The target is a serine-threonine protein phosphatase from Vibrio ishigakensis, possibly just one domain of it. The binder is a 116-residue nanobody, numbered sequentially along its chain rather than by an antibody scheme.

Target sequence: MKRLLLMMPLLMSCVATGSSQLEDIAELRWEKRVFVIHSGEPKDVIALLKQNSYEIDDRHITWFVISDGQLQSNHVGEISSSFTRTALNDYFDSDYGVVLIGKDGGIKHRQNELELNTLFNKIDAMPMRRSEMRSREI

Starting nanobody: QVQLQESGGGLVQAGGSLRLSCVASGRIPDNAALVWFRQAPGKERKFVAAIELTTIKYAESVKGRFTISRDNAKNTVHLQMNSLKPEDTAVYYCHSILTSSDPEYWGKGTQVTVSS

Co-folded model of the target and the binder:
Amino acid sequence: MKRLLLMMPLLMSCVATGSSQLEDIAELRWEKRVFVIHSGEPKDVIALLKQNSYEIDDRHITWFVISDGQLQSNHVGEISSSFTRTALNDYFDSDYGVVLIGKDGGIKHRQNELELNTLFNKIDAMPMRRSEMRSREI
Amino acid sequence: QVQLQESGGGLVQAGGSLRLSCVASGRIPDNAALVWFRQAPGKERKFVAAIELTTIKYAESVKGRFTISRDNAKNTVHLQMNSLKPEDTAVYYCHSILTSSDPEYWGKGTQVTVSS
């Protein structure tokens, strides 16, 4: 399913309406890899993500955990009130699950429950990730 | 196999302009995403601008100053960089994704240095 948000700039307000809020995962394209997680046990999921924040940050991952319509994230900045519904509609059919989205915006992997090492291994095999690691020359 | 070659970098004073070009050795499909990234010394590679068909995206730090454009007849993407700042100093890389299953392509980069 494709989200086409046709922004009708209604005459150049001096204030950039909505430009500071994250409205859609597509806005992270080329900048971040994304975990989108729909979970009935968000506490355990979030604890695991926070325990691995170093590895998550190293891979430029922004994560979103959705449970009962509530959203938690490591995103820095404002998140629009419509974000959660849009993410659920775009990536889930009412089932729980985990979706890995690459920097190119494509879905790269799905899981029923979060298995973090599998996601890291998928990311590390991606050509853009290998290019990033080579450019560090460690 | 596609090879990407960047050009147009150099030394410029703050407030100045540069135009980068990236030429592909093979044909780039019209629907391929063409992306500029940059890497400052000691920093990670960062997104700058992308064009895919008619859809264009810029990093916030360059909006209003940089313009990406594409010439399909010449297999070329351009980055017009205006109102340059010392923070724009970096190696600029051209990048293309041709299909979901094919390897990504990267150029070797072109150095841009903005003096204050």

The site has two main patches. One runs from the target's helical Glu27 into a loop carrying Arg29, Trp30 and Glu31. The other is a helical stretch that includes Pro127, Met128, Ser131 and Arg136. At the start, the binder's Ala33, Val35, Phe47, Ala50 and Ile97 surround Trp30, while its Phe37 and His95 lie against Met128.

All structures and outcomes here are computational predictions, not measurements. Each step mutates the best design so far and is compared with it.

As for Lys57Trp/Ala59His, the binder is predicted to bind far worse, and no reliable complex emerges. In CDR2, Lys57 rests on the target's Glu27 and hydrogen-bonds to the backbone of Glu27 and Arg29, while Ala59 only grazes Glu31. A rigid indole is probably a poor substitute for lysine's flexible, charged reach, though His59 may share the blame.

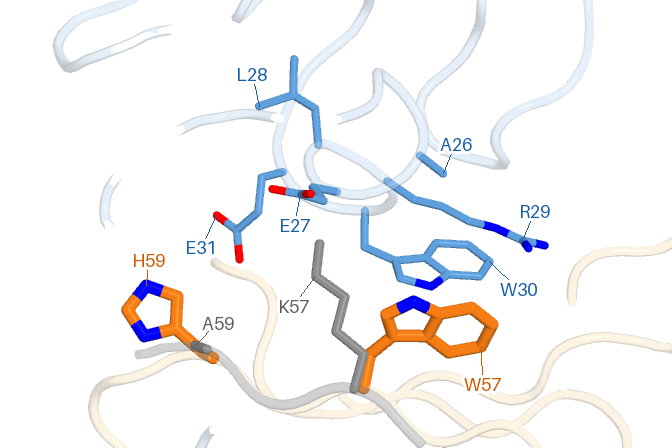
Lys57Trp/Ala59His beside target residues Ala26 to Glu31, with old side chains in gray, new ones in orange and target residues in blue. The close-ups each come from a single predicted structure, whose polar contacts are dashed; the description keeps to bonds found in a majority of the models.

For Lys57Gly/Glu104His, the computed verdict is strongly destabilizing for binding, with no dependable pose. Glycine removes the side chain that reaches the target's Glu27 and Arg29. In CDR3, the binder also gives up Glu104, which lies on the target's Pro127 and hydrogen-bonds to the Met128 backbone, so both patches are disturbed at once.

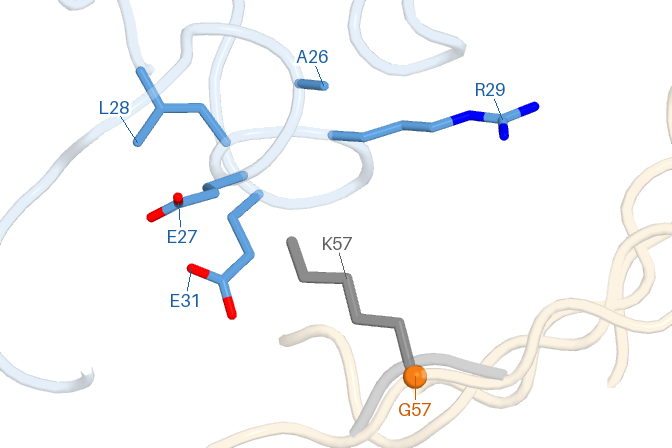
Lys57Gly, laid onto the earlier design's pose, near the target's Glu27, Arg29 and Glu31.

Changing the binder by Ala33Val/Glu52Tyr severely impairs predicted binding and leaves its placement uncertain. Ala33 in CDR1 touches the target's Trp30, and Glu52 in CDR2 forms a salt bridge with Arg29. Valine may crowd the tryptophan, and neutral tyrosine cannot supply the charge pairing.

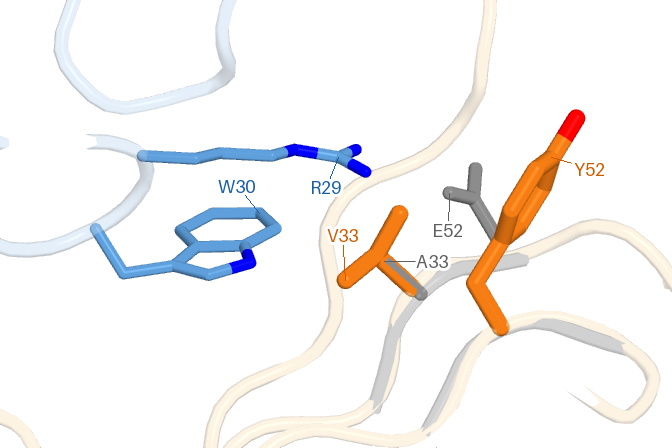
Ala33Val/Glu52Tyr, laid onto the earlier design's pose, with the target's Arg29 and Trp30.

Variant Ala59Trp/Ile97Leu is predicted to lower affinity sharply, without a credible bound structure. Ile97 in CDR3 sits against the target's Trp30, and leucine keeps its hydrophobicity but branches differently. That change of shape or the bulky Trp59 near the target's Glu31 could be responsible.

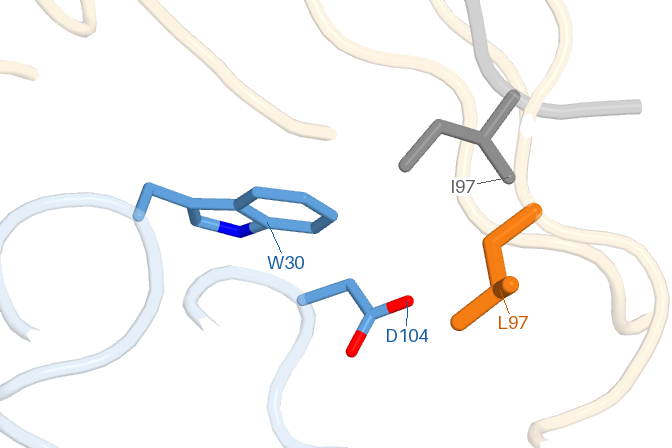
Ile97Leu with the target's Trp30 and Asp104.

With Glu52Tyr/Ala59Thr, the binder ends up binding much worse in the model and finds no convincing pose. Ala59 has little contact to lose, so the missing salt bridge from Glu52 to the target's Arg29 is the likelier cause, although it is not tested alone.

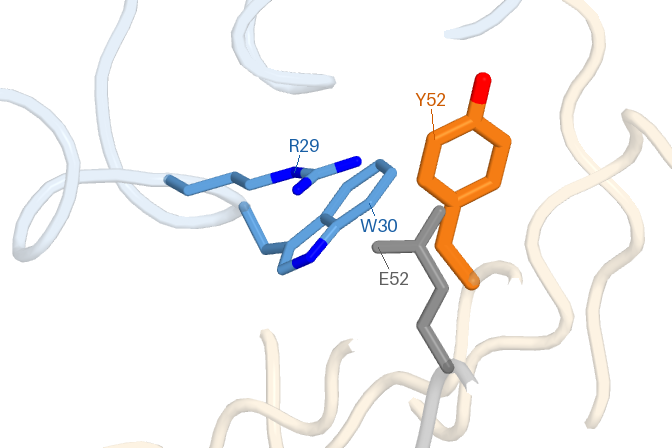
Glu52Tyr next to the target's Arg29 and Trp30.

The prediction for Ala50Met/Glu104His is heavy destabilization of binding, again with no trustworthy complex. Ala50 in CDR2 already touches the target's Trp30, which may leave no room for methionine. His104 also replaces the glutamate that meets the target's Pro127 and Met128.

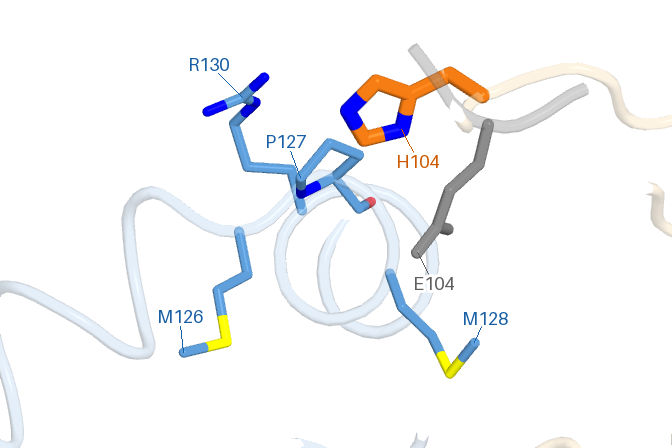
Glu104His, laid onto the earlier design's pose, near the target's Pro127, Met128 and Arg130.

From Ile97Tyr/Glu104Arg follows a large impairment of computed binding, and the pose is unresolved. Tyrosine puts a much larger group against the target's Trp30. Arginine reverses the charge beside the target's Pro127 and cannot accept a backbone hydrogen bond as glutamate can.

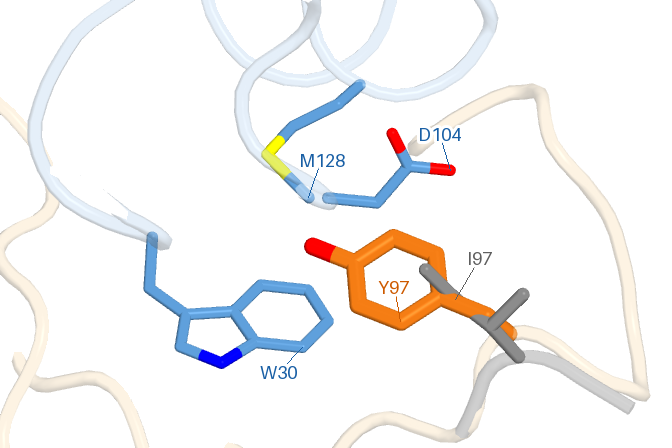
Ile97Tyr, laid onto the earlier design's pose, among the target's Trp30, Asp104 and Met128.

Glu52Asn/Ala59Gly comes out as strongly affinity-lowering in the prediction, with no reliable docking. Asparagine is polar, but shorter than glutamate and uncharged, so it cannot keep the salt bridge to the target's Arg29. Gly59 may additionally loosen the backbone. None of the mutations so far is kept.

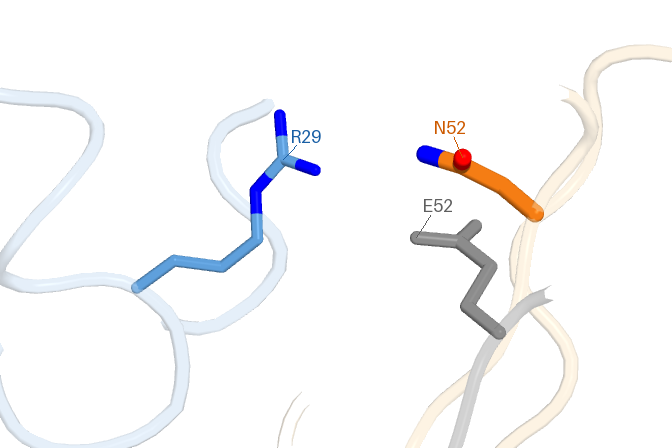
Glu52Asn facing the target's Arg29.

As for Ile97His/Glu104Ser, the binder is predicted to bind far better, and both mutations are carried forward. Like isoleucine, His97 rests on the target's Trp30, but it also touches and hydrogen-bonds to the target's Asp104. Its compact, polar ring seems suited to a spot between an aromatic and an acid. The binder's Ser104 loses the bond to the Met128 backbone and only brushes Pro127, while Lys57 gains a salt bridge with the target's Glu31. The contacts point toward histidine, but the pair cannot be separated.

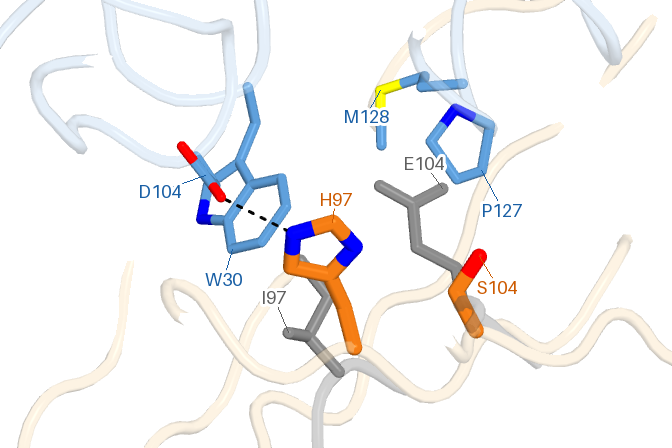
Ile97His/Glu104Ser with the target's Trp30, Asp104, Pro127 and Met128.

For Lys57Leu/Ser104Arg, the modelled verdict is strongly destabilizing for binding, and no clear pose remains. Leucine can reproduce neither lysine's hydrogen bond to the target's Arg29 backbone nor its salt bridge with Glu31. Arg104 adds bulk and positive charge near the target's Pro127, which may also hurt.

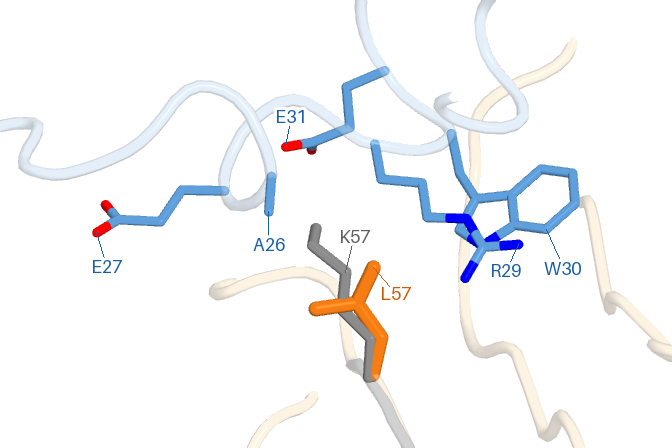
Lys57Leu, laid onto the earlier design's pose, near the target's Glu27, Arg29 and Glu31.

Changing the binder by Leu34Asn/Ser104Glu enhances predicted binding, giving a new best design so far. The restored Glu104 lies against the target's Pro127, which serine hardly reached. Position 34 in CDR1 has no consistent target contact as either residue, so any effect there is presumably indirect. The result suggests that serine was not what helped when His97 arrived.

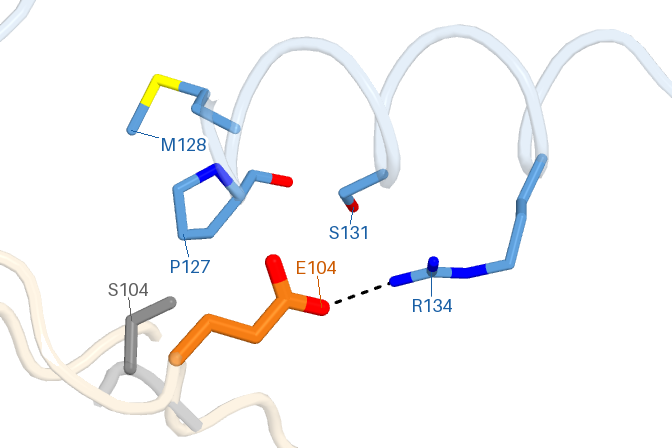
Ser104Glu near the target's Pro127, Met128, Ser131 and Arg134.

Variant Ala33Ile/Thr99Phe is expected to reduce affinity greatly. Ile33 still touches the target's Trp30, and Phe99 in CDR3, like the threonine before it, only skims the target's Asp104. Meanwhile, Lys57 loses its contact with Glu27 and its salt bridge with Glu31. The added bulk may shift the binder without buying any new interaction.

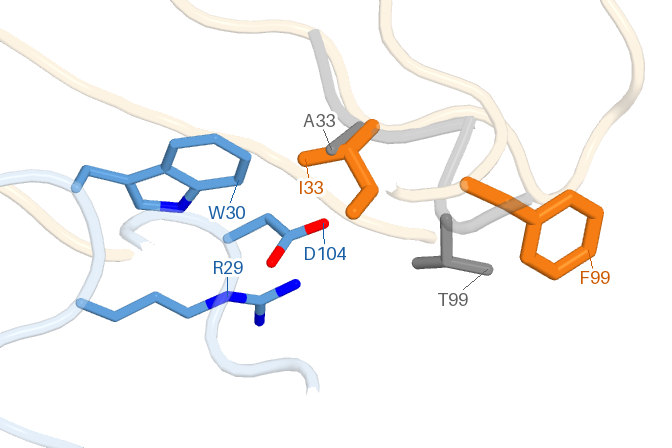
Ala33Ile/Thr99Phe with the target's Arg29, Trp30 and Asp104.

With Ala33Pro/Lys57Tyr, the binder ends up with far weaker predicted binding. Tyr57 makes only glancing contact with the target's Arg29, where lysine held Glu27 and paired with Glu31. Pro33 stays against the target's Trp30, but His97 comes away from it, so both CDR2 and CDR3 lose contacts.

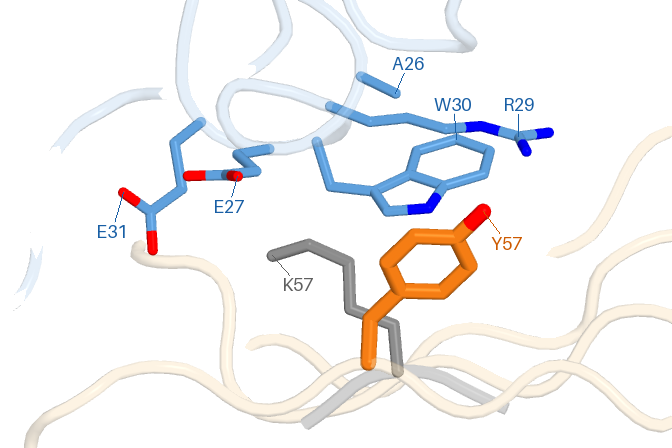
Lys57Tyr near the target's Glu27, Arg29, Trp30 and Glu31.

The computed verdict on Ile56Thr/Ala59Tyr is stabilizing for binding, and both mutations are kept. Tyr59 lies against the target's Glu31, which alanine scarcely reached, while position 56 in CDR2 makes no lasting target contact before or after. The tyrosine ring plausibly covers the glutamate's side chain, though Thr56 may help indirectly. The earlier losses involving position 59 may therefore owe much to their partner mutations.

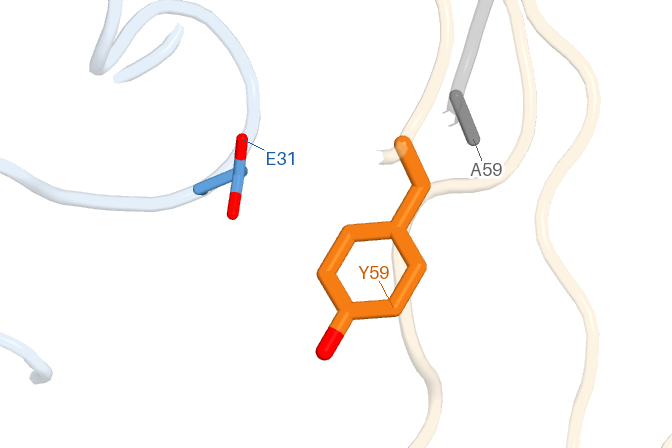
Ala59Tyr beside the target's Glu31.

From His97Ile/Ser101Thr follows a major impairment of predicted binding. Ile97 retains contact with the target's Trp30 but loses both the contact and the hydrogen bond with the target's Asp104, and Lys57 no longer rests on Arg29. Position 101 in CDR3 has no regular target contact either way, which strengthens the case for histidine at 97.

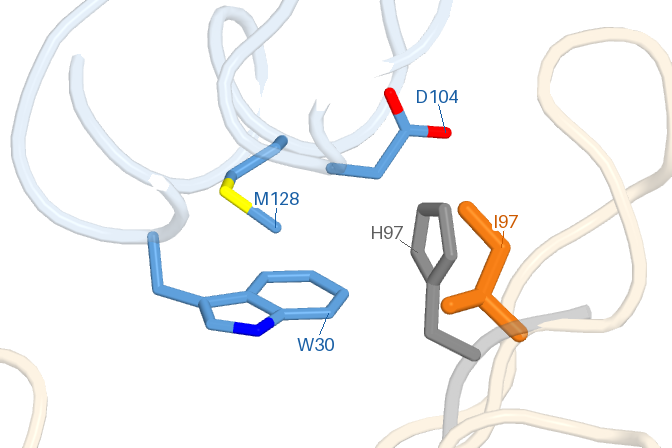
His97Ile among the target's Trp30, Asp104 and Met128.

Variant Ala33Ile/Glu52Asp is predicted to be strongly affinity-lowering and yields no dependable complex. Aspartate keeps the charge but may be too short to reach the target's Arg29. However, Ile33 beside the target's Trp30 has already appeared in a large loss, so aspartate cannot be judged on its own.

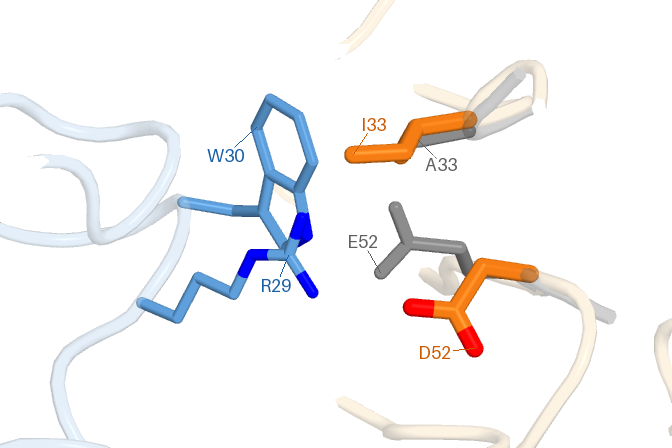
Ala33Ile/Glu52Asp, laid onto the earlier design's pose, with the target's Arg29 and Trp30.

The best design overall carries Leu34Asn/Ile56Thr/Ala59Tyr/Ile97His, with the binder's Glu104 back as it began. It is predicted to bind far better than the start, through a confidently modelled interface.

Final nanobody: QVQLQESGGGLVQAGGSLRLSCVASGRIPDNAANVWFRQAPGKERKFVAAIELTTTKYYESVKGRFTISRDNAKNTVHLQMNSLKPEDTAVYYCHSHLTSSDPEYWGKGTQVTVSS

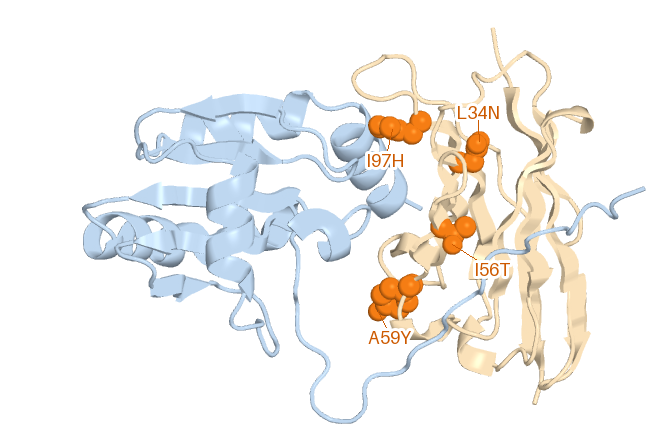
The whole final complex, with the target in pale blue, the binder in pale orange and side chains that differ from the start as orange spheres.

The predictions favor a binder that cradles the target's Trp30 with small Ala33 and Ala50, alongside Val35 and Phe47, and uses His97 to span Trp30 and the target's Asp104. Around that core, they favor long, charged side chains: Glu52 for the target's Arg29, and Lys57 for its Glu31 and the nearby backbone, with aromatic Tyr59 also lying on Glu31.

On the helical patch, the binder's Phe37, His95, Asp102 and Glu104 cover the target's Pro127 and Met128. Framework residues Gln39, Glu44 and Arg45 add polar links to the target's Ser135 backbone, His60, Arg136 and Ser131. Of these binder positions, only 104 is varied, and it accommodates glutamate or serine.

The predictions argue against enlarging binder positions 33 or 50, replacing Glu52 or Lys57, putting aliphatic residues or tyrosine in place of His97, and placing histidine or arginine at 104. Because every step pairs two mutations, these are trends rather than isolated effects.